Biochemist: A tyrosine near the C-terminus stands out in this alanine-rich site on TsaE, a bacterial tRNA-modification protein. We start with a 65-residue minibinder.

Target: MTTVINFDLPDEAATRALGAALLDQAPDAGGRTLWVALHGPLGAGKSTLVRGALAALGWDGPVPSPTYTLVEPYTVDREVWHLDLYRLGDASEWDELGVEDAAPDCLLIEWPERIPELASRFDLHVSLDYREASRVVQLQASSPTGAQWLSRLRGYFQPIT

Starting binder: SFRRIFLEVLARVARVLGDSSSPYFREAFRAFRELLAENIGDEAEFERRLQEAAREVLERYRRER

Structure prediction before any mutation:
Amino acid sequence: MTTVINFDLPDEAATRALGAALLDQAPDAGGRTLWVALHGPLGAGKSTLVRGALAALGWDGPVPSPTYTLVEPYTVDREVWHLDLYRLGDASEWDELGVEDAAPDCLLIEWPERIPELASRFDLHVSLDYREASRVVQLQASSPTGAQWLSRLRGYFQPIT
Amino acid sequence: SFRRIFLEVLARVARVLGDSSSPYFREAFRAFRELLAENIGDEAEFERRLQEAAREVLERYRRER
């Protein structure tokens, strides 16, 4: 059973397509929120991935960056919240966002390392990085649900090796 | 694999549509999911069906623009 997958993303269109597959293949968590960590430097494609995922689920409006607003909620066939924790100061500010009380179906969280107390909460980690004119991506499971998720995604891409 | 072909053809559709064409992207995605669910046993046939669905979506996109 695979817990880590690495592969190339040649352009933004490939990143959007990955986003679509990511949320389409989300496992049933029995009502529990699915937690996805989005890692990578500014401009590596985190928001592009989110845009592709939301578009596939029927969102046809704007997808603004949550860097300023902290939280961007989306109602599609499920509740998806896109968060950016870069500007968040500490865990008490996290609690004030009301995320856990709202319990959306899926959380897509950029800059998760800013609140280290959340580290054990994630099911899946998506890490994007630059590779010359393209990107590389690593998908890593960090829970049993994440492992199921990654298994469902495995057929969608050719590993770098 | 069938899913790799799925992703590759979907990326090609996204490349043609660009950022501004979410409804057409969703339409292609849904059509591709239906084809995947048909359990077509031959990868070449599956790819041909995906390309046909993509062409139909992109032709509508061009007409309505």
């Amino acid at each position: 059973m695979t817990t880590v997958i690495n592969f190339d993303l040649p352009d933004e269109a490939a990143t959007r397509a990955l986003g679509a597959a990511l949320l389409d293949q989300a496992p049933d968590a029995g009502g529990r929120t699915l937690w996805v960590a989005l890692h990578g430097p500014l401009g590596a494609g985190k928001s592009t991935l989110v845009r592709g995922a939301l578009a596939a689920l029927g969102w046809d409006g704007p997808v603004p960056s949550p860097t300023y607003t902290l939280v961007e909620p989306y109602t599609v066939d499920r509740e998806v919240w896109h968060l950016d924790l870069y500007r968040l100061g500490d865990a008490s500010e996290w609690d004030e966002l009301g995320v856990e009380d709202a319990a959306p179906d899926c959380l897509l969280i950029e800059w998760p390392e800013r609140i280290p107390e959340l580290a054990s909460r994630f099911d899946l980690h998506v890490s994007l990085d630059y590779r010359e004119a393209s990107r590389v991506v690593q998908l890593q499971a960090s829970s049993p649900t994440g492992a199921q998720w990654l298994s469902r995604l495995r057929g969608y891409f050719q590993p770098i090796t | 694999s069938f899913r790799r072909i799925f992703l590759e053809v979907l990326a090609r559709v996204a490349r043609v549509l660009g950022d501004s064409s979410s409804p057409y992207f969703r339409e292609a995605f849904r059509a591709f999911r239906e084809l995947l669910a048909e359990n077509i046993g031959d990868e070449a046939e599956f790819e041909r069906r995906l390309q046909e669905a993509a062409r139909e979506v992109l032709e509508r996109y061009r007409r309505e623009r």

Structural biologist: That tyrosine is the target's Y156. The binder's first helix lies against it and target A13 and A17, while the second covers target A20, D24, A55 and A56. The structures and binding outcomes here are all predictions, with no measurements behind them.

Biochemist: In the first round, is binding lower or higher after R26K and L36A?

Structural biologist: Lower, by prediction. Both substitutions are in the second helix, where R26 rests against target G58 and L36 grazes target Y156. The variant has no reliable pose, so the cause is unclear.

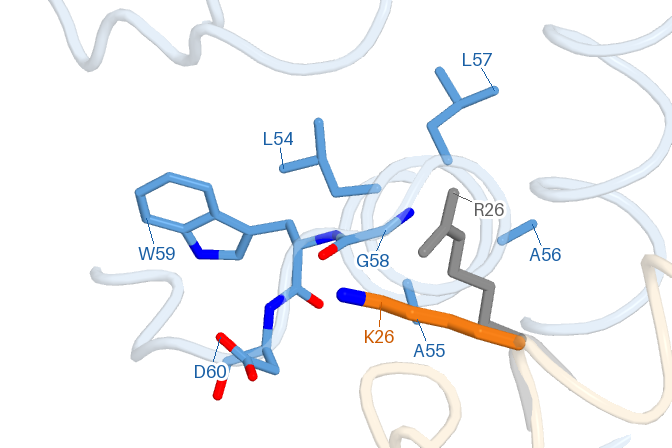
R26K overlaid on the earlier pose near target G58 and D60, with the old side chain gray, the new orange and target residues blue. In every panel, a dashed line is a polar contact in that particular model; the text follows the consensus of the predictions, so the two can differ.

Biochemist: Would you expect R15Y with R26Q to loosen the binder's hold?

Structural biologist: Yes, the predicted hold loosens. R15, in the first helix, forms a salt bridge with target D11, which neutral tyrosine cannot do. That may matter, but R26 changes too, and the new pose is uncertain.

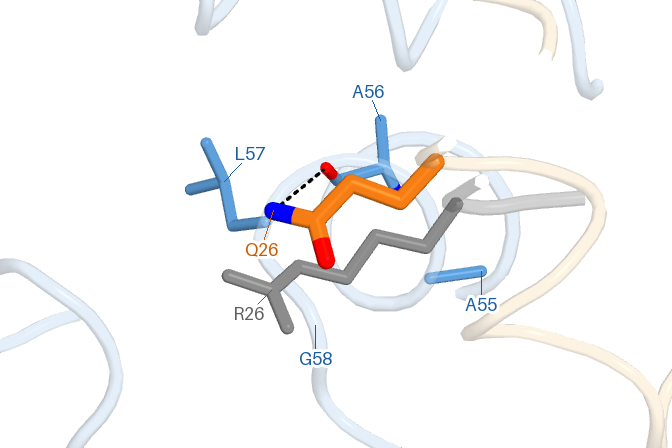
R26Q beside target A55, A56 and G58.

Biochemist: What's the binding verdict on R3I?

Structural biologist: Unfavorable: weaker predicted binding. R3, early in the first helix, hydrogen-bonds to the backbone of target R152 and lies against G155 and Y156. Isoleucine has no side-chain donor, which plausibly explains why the variant finds no dependable pose.

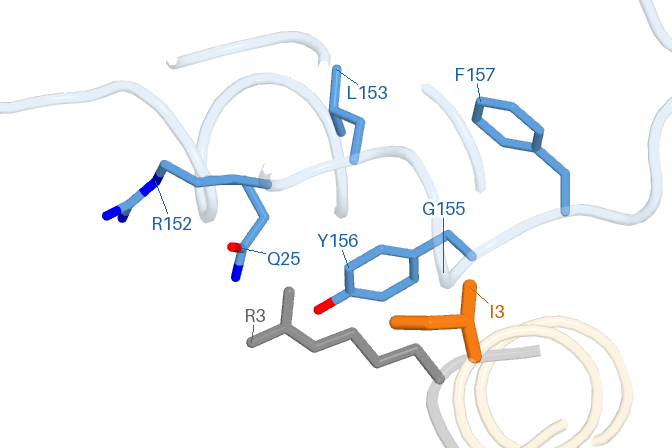
R3I overlaid on the earlier pose near target R152, G155 and Y156.

Biochemist: Does binding fall or rise with D19N and F29V?

Structural biologist: It is predicted to fall. D19, in the connecting loop, only brushes target R16, whereas F29 spreads across target A20, D24 and A56. Valine probably covers less, though paired changes and an uncertain pose leave that unproven.

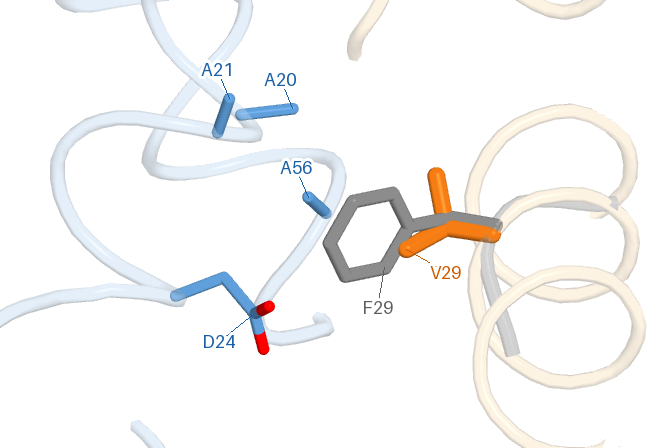
F29V overlaid on the earlier pose near target A20, D24 and A56.

Biochemist: Do S1G and L10V loosen the hold?

Structural biologist: Yes, according to the prediction, and no clear pose emerges. S1 hydrogen-bonds to the backbone of target G155, and L10 sits on target A17. Losing the hydroxyl or shortening the leucine could each be responsible.

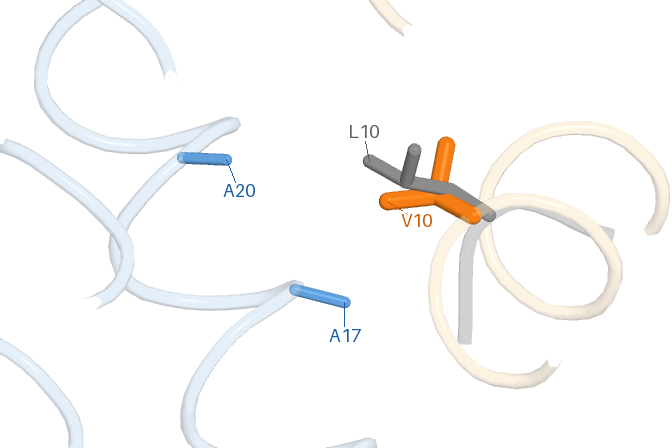
L10V beside target A17 and A20.

Biochemist: And the verdict on S22Y?

Structural biologist: Unfavorable, with weaker binding expected. S22, at the start of the second helix, makes no consistent target contact, so lost contacts don't explain it. The ring may be too bulky, but the variant's placement is too doubtful to tell.

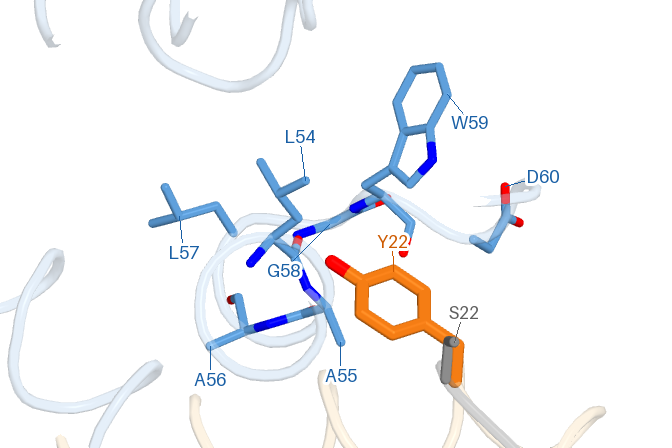
S22Y overlaid on the earlier pose near target A55, W59 and D60.

Biochemist: Is binding lower or higher after D19A and R33L?

Structural biologist: Computed binding is lower, without a trustworthy pose. D19 has little contact to lose, but R33, on the second helix, forms a salt bridge with target D24. Leucine cannot pair with that carboxylate, a possible cause this round doesn't isolate.

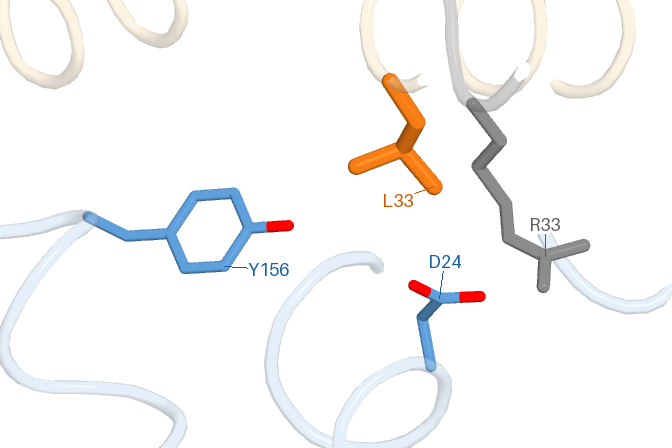
R33L beside target D24 and Y156.

Biochemist: Would you expect A11I to loosen the hold?

Structural biologist: No, the predicted hold tightens greatly, and this becomes the current lead. In the first helix, alanine hardly reaches target A13, A14 and A17, while isoleucine settles against A13 and A14. Their small methyl groups seem to leave room for a larger hydrophobic partner. Binder R4 also gains contacts with target Q158 and I160.

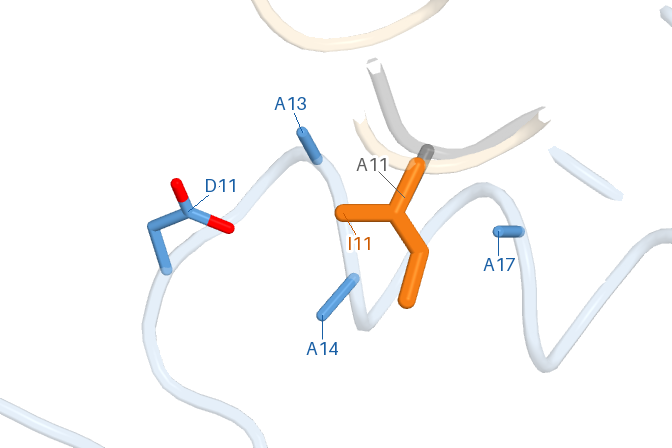
A11I beside target A13, A14 and A17.

Biochemist: How do you judge L7Q with L10E?

Structural biologist: Very unfavorable: much weaker predicted binding than the current lead, and no settled pose. Both leucines cover target A17, and L7 also meets target F7 and Y156. An amide and a carboxylate would probably shed water there without finding polar partners.

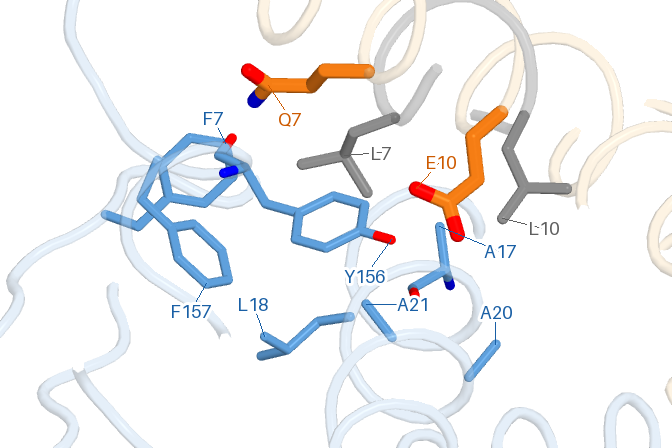
L7Q and L10E overlaid on the earlier pose near target F7, A17 and Y156.

Biochemist: Lower or higher after F6M and I11A?

Structural biologist: Far lower in the prediction, with the pose in doubt. I11A undoes the helpful packing on target A13 and A14, while F6M removes a ring from beside target Y156. The reversal alone could account for it, so we learn little about F6.

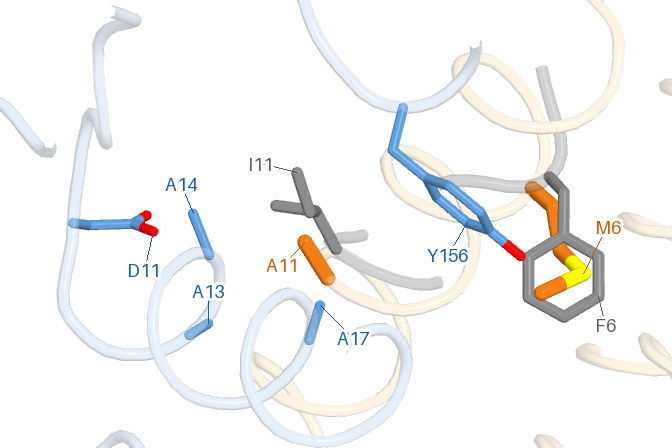
I11A and F6M beside target A13, A14 and Y156.

Biochemist: Does the hold loosen with L7M and S22D?

Structural biologist: No, it is predicted to tighten, and both join I11 in the current lead. M7 keeps target A17 and Y156 and trades target F7 for F157, perhaps helped by its flexibility. D22 rests on target A55, which serine only skims. Elsewhere, binder F25 gains target R16, while R3 loses target Q25 and R4 loses target I160. Neither substitution can take sole credit.

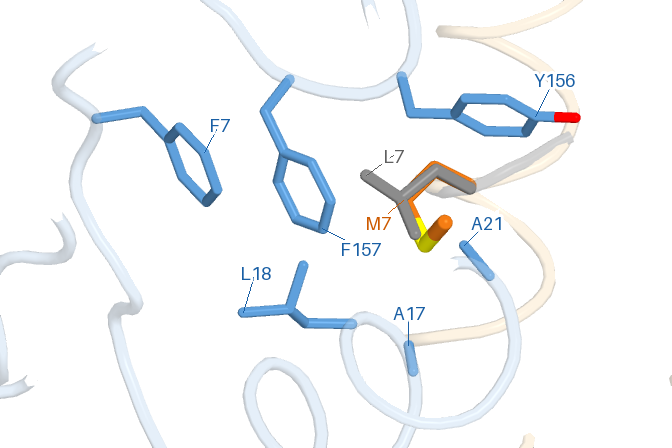
L7M beside target A17, Y156 and F157.

Biochemist: What's the verdict on R3W and A14L?

Structural biologist: Strongly unfavorable for predicted binding, with no credible pose. R3 now hydrogen-bonds to the backbones of target R152 and R154, which a rigid indole is unlikely to reproduce. Binder A14 sits against target A13, so leucine might also crowd it.

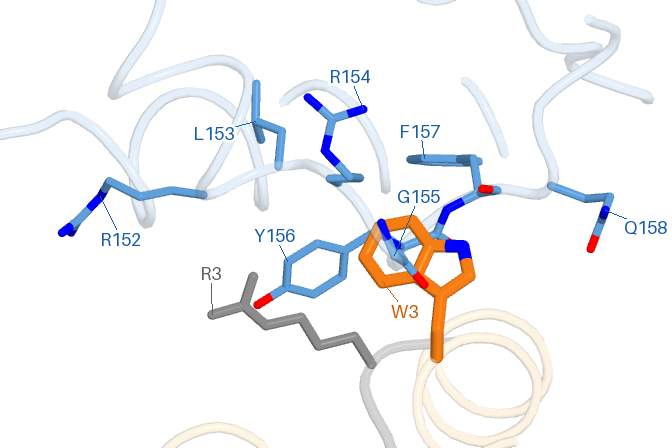
R3W overlaid on the earlier pose near target R152, R154 and Y156.

Biochemist: Is binding lower or higher after P23Q and F25W?

Structural biologist: Neither; it is predicted to be essentially the same, so the current lead stays. In the second helix, Q23 gives up proline's faint contact with target D60. F25 meets target R16, A20 and G52; tryptophan keeps R16, shifts onto A17, A55 and A56, and hydrogen-bonds to the G52 backbone. The larger ring apparently fits without a net gain.

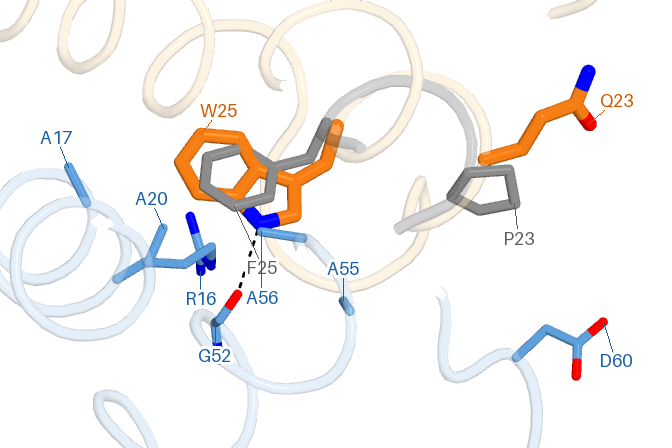
F25W and P23Q beside target R16, G52, A55 and D60.

Biochemist: Would you expect R3D and F29D to loosen the hold?

Structural biologist: Yes, the modelled hold loosens sharply and the pose becomes unreliable. Aspartate cannot donate R3's hydrogen bonds to the target backbone, and at position 29 it replaces ring packing with a negative charge near target D24. Either could be costly.

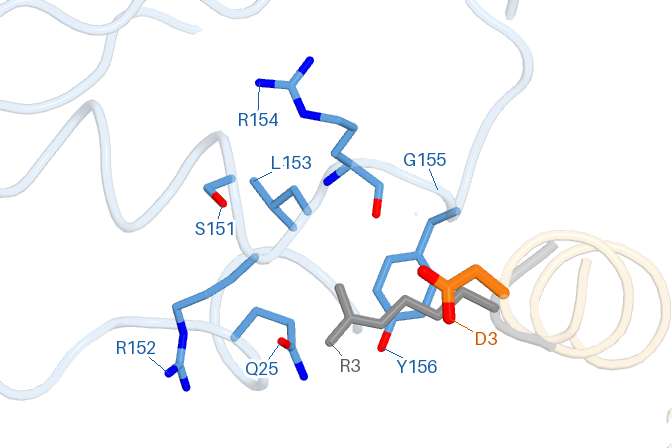
R3D overlaid on the earlier pose near target R152, R154 and G155.

Biochemist: Your verdict on R15W with L36F?

Structural biologist: Unfavorable: much weaker predicted binding. W15 loses the salt bridge to target D11 and only grazes D11 and A13, while F36 loses leucine's marginal contact with target Y156. The missing charge pair is the likelier cause, consistent with the R15Y round, though neither tests it alone.

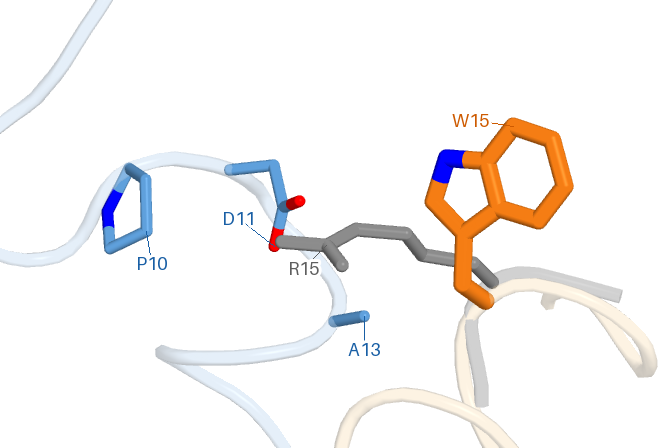
R15W beside target D11 and A13.

Biochemist: Does binding go down or up with R3K and R4M?

Structural biologist: Neither; the prediction hardly moves, and the current lead stands. K3 keeps the hydrogen bonds to target R152 and R154, suggesting that a long, positive donor suffices. M4 loses a hydrogen bond to target Q158 but still lies against it, and keeps the backbone-to-backbone bond with target G155, which needs no particular side chain.

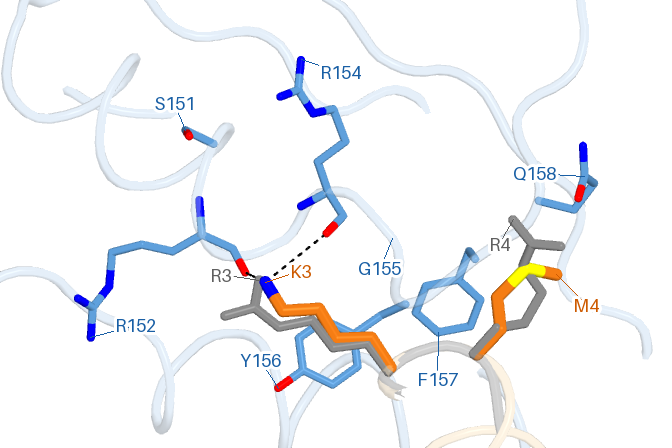
R3K and R4M beside target R152, R154, G155 and Q158.

Biochemist: Would R3K with F29M loosen the hold?

Structural biologist: Yes, substantially, in the prediction. K3 keeps its bond to target R152 but not R154, and binder F25 loses target R16. M29 touches the same target residues as phenylalanine. Since the previous round tolerates R3K, I suspect F29M, though this pair cannot establish it.

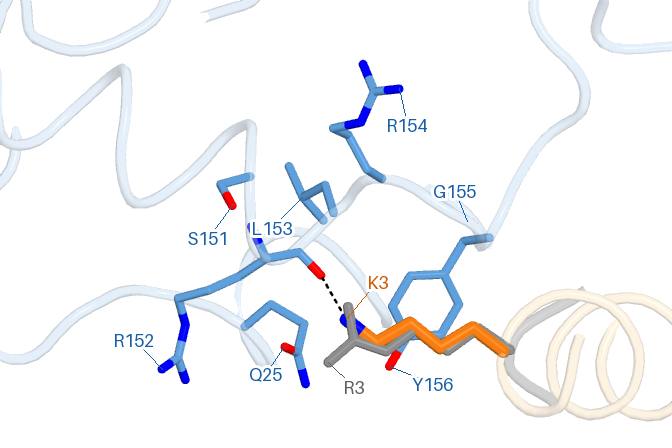
R3K beside target R152, R154 and Y156.

Biochemist: What's the verdict on R26V and F32L?

Structural biologist: Favorable: stronger predicted binding, so both enter the current lead. R26 lies on target G58 and pairs with D60; valine gives up that salt bridge but nestles against A55, G58 and D60. Position 32 has no lasting target contact either way. Binder M7, I11 and P23 gain packing, while D22 and F25 lose some. Compact valine may let the helices seat better, but L32 could contribute indirectly.

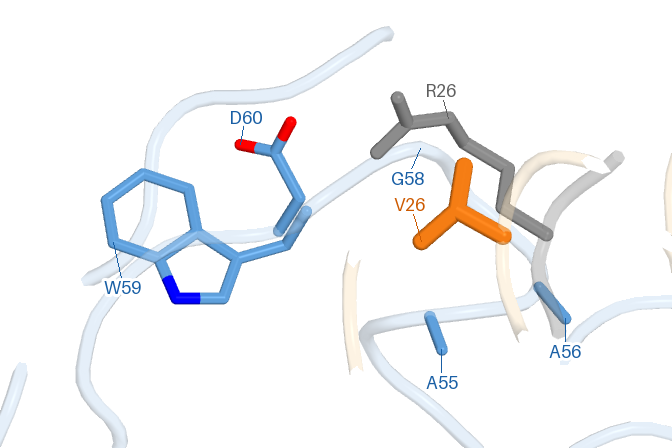
R26V beside target A55, G58 and D60.

Biochemist: Is binding lower or higher after F29M alone?

Structural biologist: Much lower, as computed. Methionine still meets target A20, D24 and A56. Binder R33 gains a hydrogen bond to the target A56 backbone, and M7 loses target A21. Those changes hardly explain so large a drop; I infer that a broad, rigid ring fits this surface better than a flexible chain.

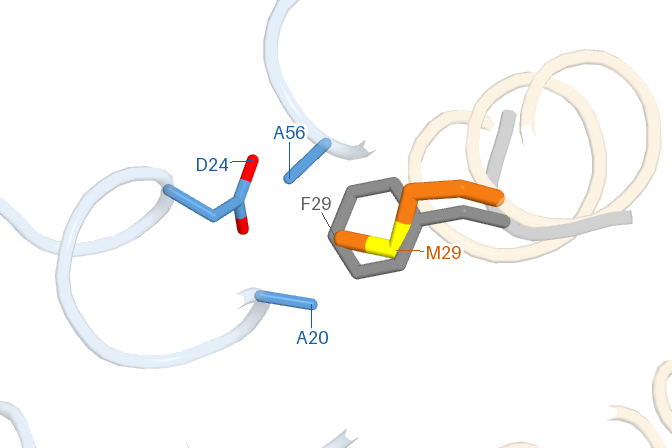
F29M beside target A20, D24 and A56.

Biochemist: Which design is best overall?

Structural biologist: The one carrying A11I, L7M, S22D, R26V and F32L. It has a confidently modelled interface and far stronger predicted binding than the start.

Final binder: SFRRIFMEVLIRVARVLGDSSDPYFVEAFRALRELLAENIGDEAEFERRLQEAAREVLERYRRER

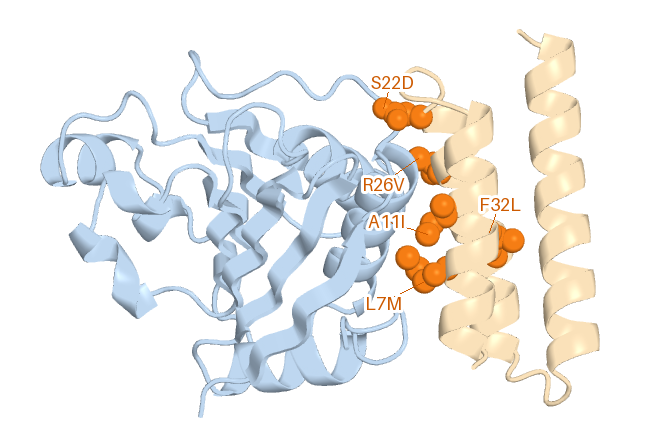
The final complex, with the target pale blue, the binder pale orange and side chains that differ from the start as orange spheres.

Biochemist: So what does this target want from a binder?

Structural biologist: The predictions favor hydrophobic side chains over its alanines and Y156. The clearest cases are binder I11 on target A13, A14 and A17, and binder F29 on target A20, D24 and A56. Binder F6, M7 and L10 cover target Y156 and A17, position 25 takes phenylalanine or tryptophan, and V26 sits by target G58, though these are tested only in pairs.

Around that core, they favor arginine or lysine at binder position 3, donating to the backbone of target R152 and R154, while position 4 bonds to target G155 through its own backbone. The best design also pairs binder R15, D22 and R33 with target D11, R51 and D24, respectively, although no round isolates those salt bridges.

The single substitutions argue against isoleucine at 3, alanine at 11, tyrosine at 22 and methionine at 29. More tentatively, avoid polar or charged side chains at 7, 10 and 29, and neutral ones at 15 and 33.